# Designing an antibody Fv against a HicB family antitoxin

This site asks a binder to handle acidic, basic and oily surfaces side by side. Aspartate and glutamate cluster at one edge, lysines project from a strand, and a helix presents leucine, valine and tryptophan. The target is a type II toxin-antitoxin system HicB family antitoxin from a Chloroflexota bacterium.

Target sequence: MNPQHYSMLIQWDDEDNIYIVSIPELKLKTHGKTYDEAVKNALEVIELWLEVATSDGRPIPPPQKYVA

Starting Fv: VH: EVQLVQSGAEVKKPGSSVKVSCKASGGSFSNYHINWVRQAPGQGLEWMGGIDPFFGTTNYAQKFQGRVTITADESTSTAYMELSSLRSEDTAVYFCARGGPDGIFGLDIWGQGTMVTVSS VL: QSVLTQPPSASGTPGLRVTISCSGSSSNIGRYLVNWYQHLPGTAPKLLIHSNLSRPSGVPDRFSGSKSGTSASLAISGLQSEDEADYYCAAWFITSFSWVFGGGTKLTVL

Predicted complex (target, then binder):
């Protein structure tokens, strides 16, 4: 699985003054103080999730495909 | 400043249930995974389960599956842990805890703990 | 039983260094992110180390974490009497959103 194929929804949170990244296929969240940091952290948690799931033999949800 | 404030101590009889609350103040409630950890007298820390209010998902330790229910009420920024069919060995201090929005890498904010005593 | 094994007790001399070990029951500890918590009786636990070696803001740099193979360690340098506490390692299982705590180590400062 390519970590960069998973969906990200990036939103600003006024209450905590951070960017929240949601990754719906894996039900993951992460954050960053900048947009670039948030994306970097999201790729890292996706990569870790996939590595652990593979090692544990857990089903891996496929990335959502773009539909025009 | 983020704080977790738990409900007060409880004394319960065997076979009954207890519901402990954990109110969050400061920060966004639904961004964070809320976890429940207990410590029985003379024992170590034991994770019971957690909830992600954003995705609405719960996960429970196998030991407590079927006896524990964890819920969240976003309108009051409060998580709840209900433990049923209480036994004397459920006597413990119950903590709620959360991490940052990723919740994944650590539990850095803890409630003050709630003592639950189960006795006849 | 906990998957993570710690010695039940440890002791150290003020000003010196002490280490507390945490062993996995299998070779899979290398895949898990290891945390360390300090717990003073009558208080809530405090996060000292997350992600194997990272210190949260406000944790003194005399606390350090490491991981090698199936083991993790917490080291406390410049040991102080206030460091007398229980110490727990914990592992985060990202795919099941779950935690496992070690049995804890009671540190005595002599």

Nothing here is measured: all structures and effects on binding are model predictions. Numbering runs sequentially along each chain. Antibody residues are marked heavy or light, and unmarked residues belong to the target. Each design is compared with the template, the best design so far.

## Design 1

Heavy Y32L + heavy D102F + light Y32R ranks far worse than the starting Fv. Heavy Tyr32 hydrogen-bonds to Asp16 in the template, which leucine's side chain cannot do. Heavy Asp102 rests against Thr30, and light Tyr32 grazes Asp56. The variant has no reliable pose, so its contacts are unknown.

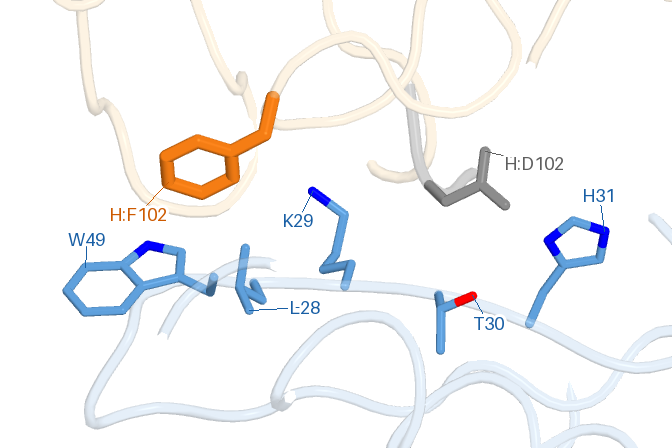
Heavy D102F overlaid on the template's pose near Lys29, Thr30 and Trp49, with the old side chain gray, the new one orange and target residues blue. These views use one predicted model apiece and draw its polar contacts as dashes; the text follows the consensus of the predictions, so the two can differ.

## Design 2

Heavy N31W + light T95F brings a large predicted loss. In the template, heavy Asn31 hydrogen-bonds to Asp13, while light Thr95 nestles against Trp49, Val52 and Ala53 and hydrogen-bonds to Arg58. Large rings may crowd these spots, though the model finds no convincing placement to confirm it.

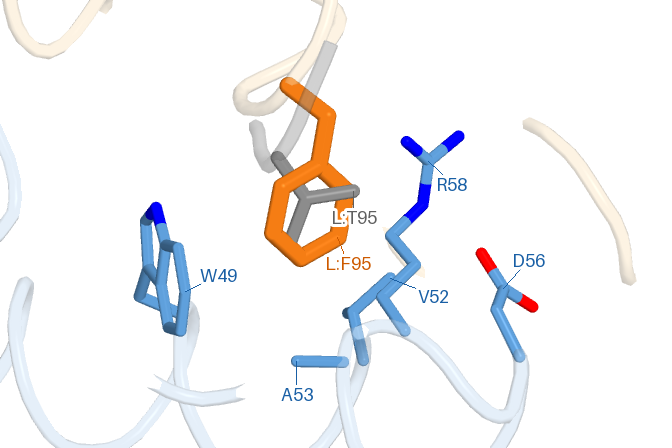
Light T95F with Trp49, Val52, Ala53 and Arg58.

## Design 3

Heavy N31D + heavy Y32Q underperforms badly in silico. These CDR-H1 positions normally bond to Asp13 and Asp16. The pose becomes uncertain, but a plausible cost is placing a carboxylate beside the target's acids while also removing tyrosine's ring.

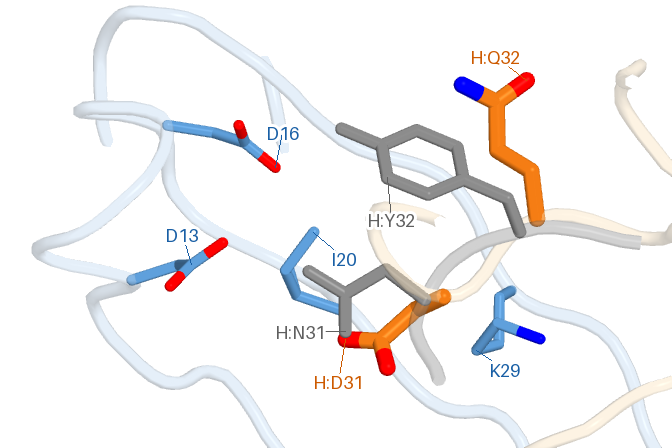
Heavy N31D + heavy Y32Q overlaid on the template's pose near Asp13, Asp16 and Ile20.

## Design 4

Heavy F55L + heavy D102N + heavy I104A ranks lower, with no dependable pose. Heavy Phe55 spans Pro24, Lys27, Leu28 and Lys29, a surface leucine may cover less fully. Heavy Asp102 also gives up its charge beside Thr30, while heavy Ile104 has no lasting contact to lose.

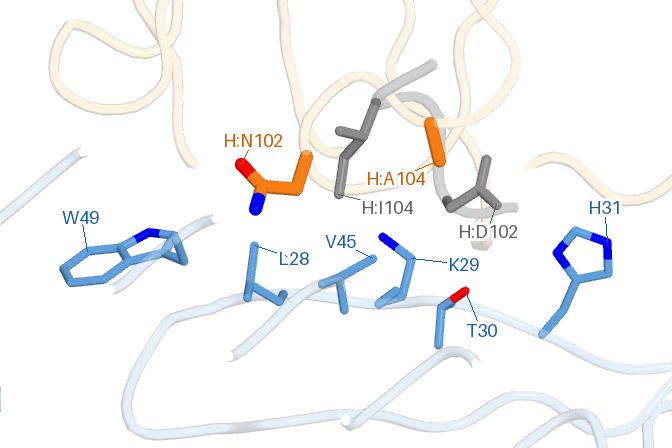
Heavy D102N + heavy I104A overlaid on the template's pose near Thr30, Val45 and Trp49.

## Design 5

Heavy G100S + light N28K ranks higher and becomes the template. Neither original residue engages the target steadily; afterwards, heavy Ser100 just brushes His31 and light Lys28 stays clear. Heavy Asn31 gains a hydrogen bond to Asp16, while light Arg31 loses its Asp56 salt bridge and light Leu33 leaves Leu48. Serine may steady CDR-H3, and lysine may suit an acidic target, but neither effect is isolated.

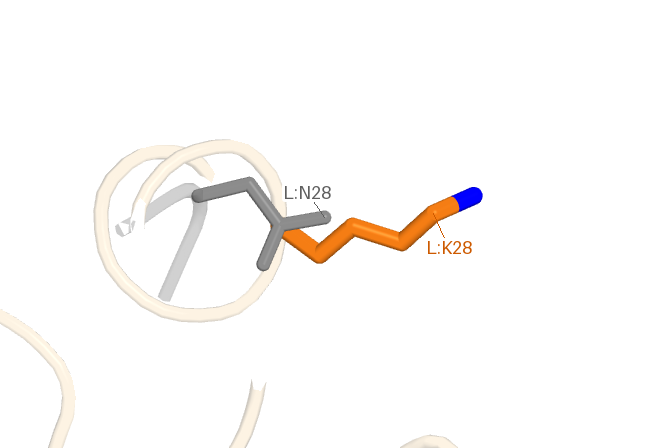
Light N28K, with no target residue close enough to draw.

## Design 6

Heavy N31Y + heavy P101A + light F97H is predicted to weaken binding sharply. Heavy Tyr31 trades the bonds to Asp13 and Asp16 for one to His31, and neighbouring heavy Ser28 and Tyr32 also lose bonds to the acidic edge. Heavy Ala101 lacks proline's contact with Thr30 and His31, and light His97 lets go of Leu28. The new contacts apparently cannot replace that network.

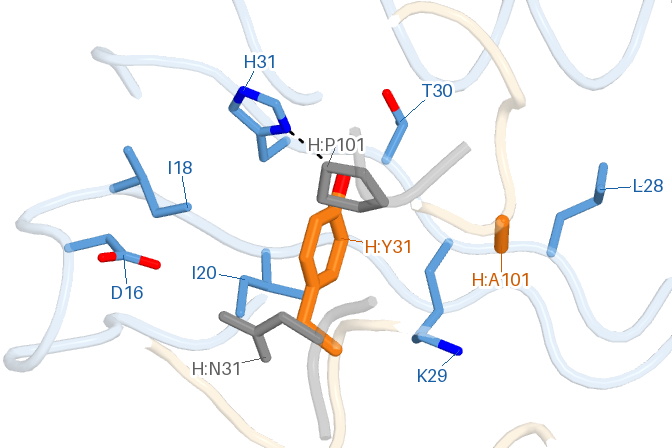
Heavy N31Y + heavy P101A with Asp16, Ile20, Lys29 and His31.

## Design 7

Heavy D102I + light T95S ranks much lower, and its placement is unresolved. Isoleucine's side chain cannot reproduce heavy Asp102's hydrogen bond to Thr30. Serine keeps light Thr95's hydroxyl but drops its methyl, which may matter against Trp49, Val52 and Ala53.

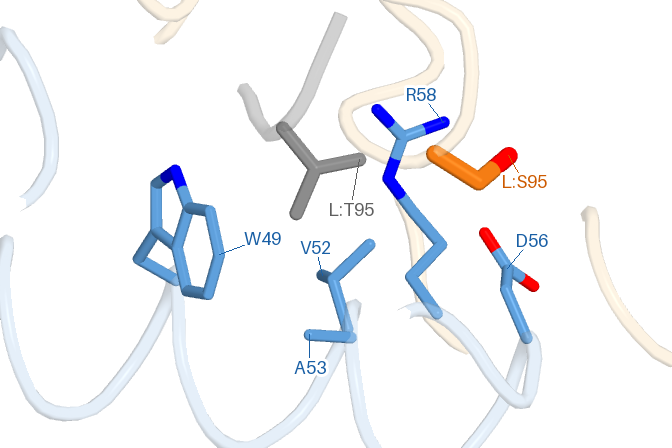
Light T95S overlaid on the template's pose near Trp49, Val52 and Arg58.

## Design 8

Heavy D102S + light V34I underperforms by a wide margin in silico. Heavy Ser102 gives up Thr30, keeps Val45 and pairs backbone to backbone with Lys29. Light position 34 has no steady contact either way. Other bonds form to Lys29, but heavy Ser28 loses Glu15, heavy Tyr32 its packing on Asp16, and heavy Phe55 its contact with Leu28, suggesting an unfavorable shift across the interface.

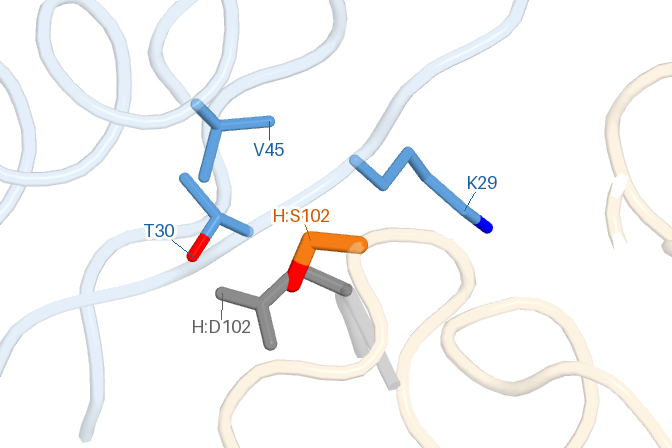
Heavy D102S with Lys29, Thr30 and Val45.

## Design 9

Heavy H33A + heavy F54Y gives a steep predicted loss. Both original residues face Lys29: heavy His33 skims it and heavy Phe54 lies against it. Removing an imidazole or adding a hydroxyl could disturb the lysine's surroundings, but without a trustworthy pose the cause stays open.

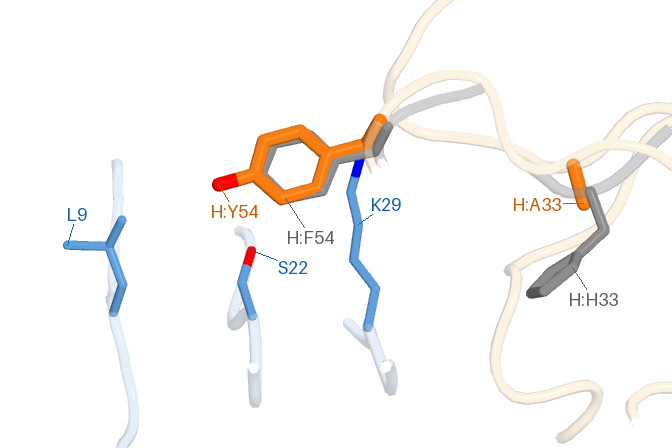
Heavy H33A + heavy F54Y with Leu9, Ser22 and Lys29.

## Design 10

Heavy F105Y + light Y32G outperforms the template in silico and replaces it. Heavy position 105 only grazes His31 with either ring. Light Gly32 surrenders tyrosine's contact with Val52 and bond to Asp56, and heavy Pro101 leaves Lys29, yet light Arg31 regains its Asp56 salt bridge. Removing the light-chain ring may give the arginine better access.

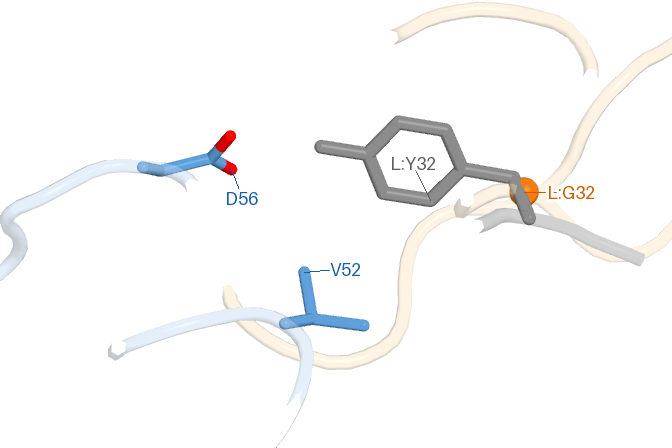
Light Y32G with Val52 and Asp56.

## Design 11

Heavy N31D + heavy Y32S + heavy F55E ranks far lower and yields no credible pose. Aspartate again replaces a hydrogen-bond donor facing Asp13 and Asp16, and serine lacks tyrosine's reach. Glutamate puts charge where a ring covers Pro24, Lys27 and Leu28. Any of these could contribute.

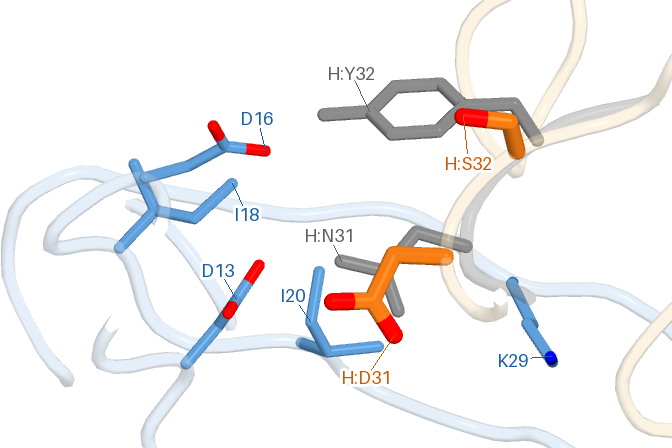
Heavy N31D + heavy Y32S with Asp13, Asp16 and Ile20.

## Design 12

Heavy S30Q + heavy S100G + light W92K is predicted to weaken binding greatly. Heavy position 30 still skims Lys29, heavy Gly100 loses serine's faint touch on His31, and light position 92 has no steady contact before or after. Such small contact changes do not explain the result; loop shape may be involved.

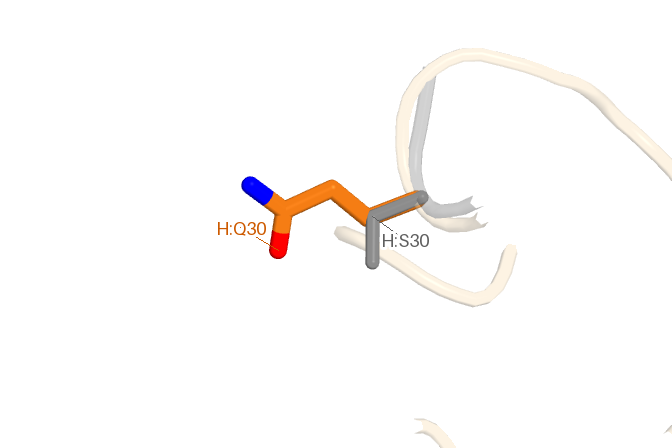
Heavy S30Q, with no target residue close enough to draw.

## Design 13

Heavy D102S + light V34I + light W92Y delivers a predicted gain and becomes the template. Heavy Ser102 retains the backbone bond to Lys29 and packing on Thr30, but loses aspartate's Thr30 hydrogen bond and Val45 contact. Neither light swap engages the target. Heavy Pro101 returns to Lys29 and heavy Tyr105 settles onto His31, while light Ile94 leaves Val52.

Two of these swaps fare poorly in design 8. Light W92Y, the swaps inherited from design 10, or both may account for the reversal.

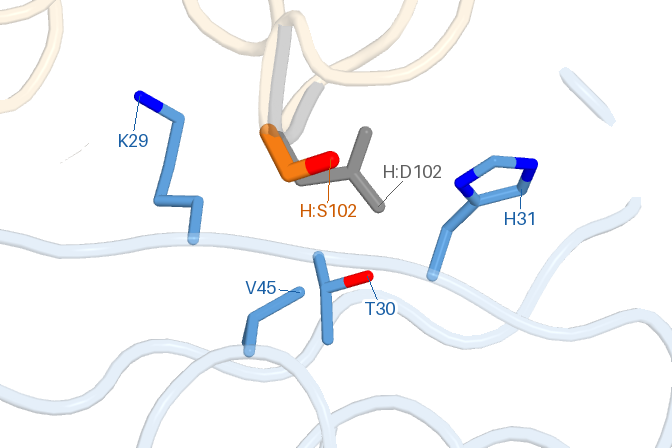
Heavy D102S with Lys29, Thr30, His31 and Val45.

## Design 14

Heavy Y32H + heavy F55E ranks worse. Heavy His32 barely reaches Asp16, losing tyrosine's hydrogen bond. Heavy Glu55 abandons the patch from Pro24 to Lys29 and forms no steady salt bridge, which suggests these lysines serve better as surfaces for a ring. Heavy Ser28 and Asn31 also lose bonds to the acidic edge.

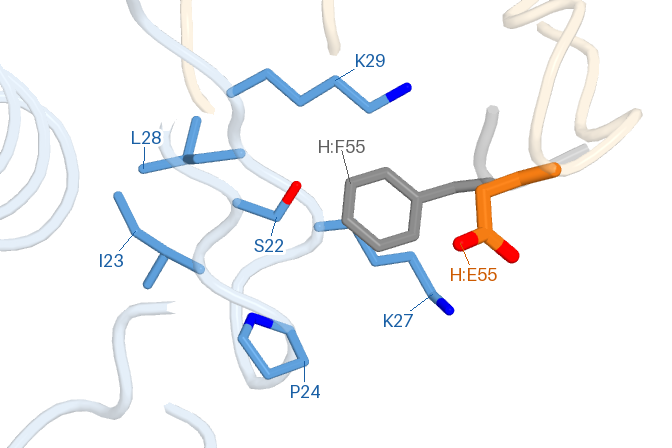
Heavy F55E with Pro24, Lys27, Leu28 and Lys29.

## Design 15

Heavy S28H + heavy S100Y underperforms in silico. Heavy His28 keeps the Asp13 bond and touches Glu15, but loses the backbone bond to Asp16. Heavy Tyr100 reaches much farther than serine, bonding to Asp13 and Asp16 and lying against Ile20 and His31. Heavy Asn31 and Tyr32 lose their bonds to Asp16, so the newcomer seems to displace existing partners.

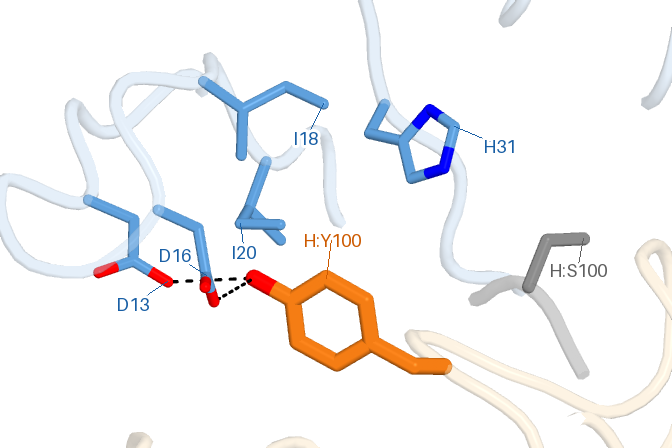
Heavy S100Y with Asp13, Asp16, Ile20 and His31.

## What the target wants

Design 13 is the overall best, ranking far above the start with a confidently modelled interface. It carries heavy G100S + D102S + F105Y and light N28K + Y32G + V34I + W92Y.

Final Fv: VH: EVQLVQSGAEVKKPGSSVKVSCKASGGSFSNYHINWVRQAPGQGLEWMGGIDPFFGTTNYAQKFQGRVTITADESTSTAYMELSSLRSEDTAVYFCARGSPSGIYGLDIWGQGTMVTVSS VL: QSVLTQPPSASGTPGLRVTISCSGSSSKIGRGLINWYQHLPGTAPKLLIHSNLSRPSGVPDRFSGSKSGTSASLAISGLQSEDEADYYCAAYFITSFSWVFGGGTKLTVL

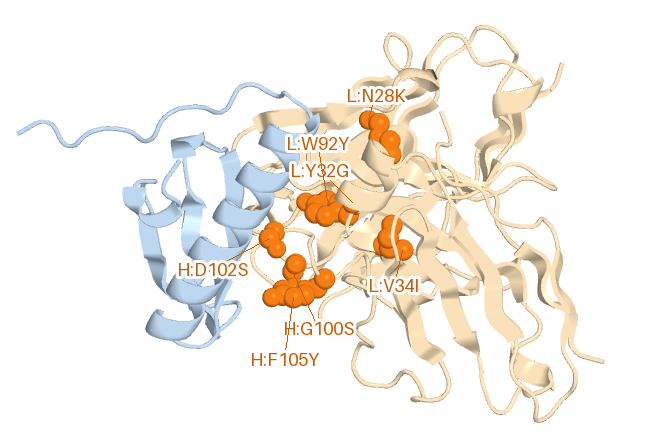
The final complex, with the target pale blue, the binder pale orange and side chains that differ from the start as orange spheres.

Because every swap is tested in company, preferences at single positions are inferences.

At Asp13 and Asp16, the predictions favor neutral hydrogen-bond donors: heavy Ser28, Asn31 and Tyr32. Along the strand, they favor the rings of heavy Phe54 and Phe55, with heavy Asp52 pairing with Lys29. Heavy Pro101 and Tyr105 cover His31, and heavy Ser102 suits the Lys29 backbone in the right context.

On the helix, they favor nonpolar light Leu33 and Ile94 at Leu48, compact, branched light Thr95 between Trp49 and Arg58, and positive light Arg31 with room to reach Asp56.

The predictions argue against acid or bulk at heavy 31, replacing heavy Tyr32 or Phe55, resizing light Thr95, and large side chains at heavy 100 or 102. The favored designs keep the main anchors and adjust the residues around them.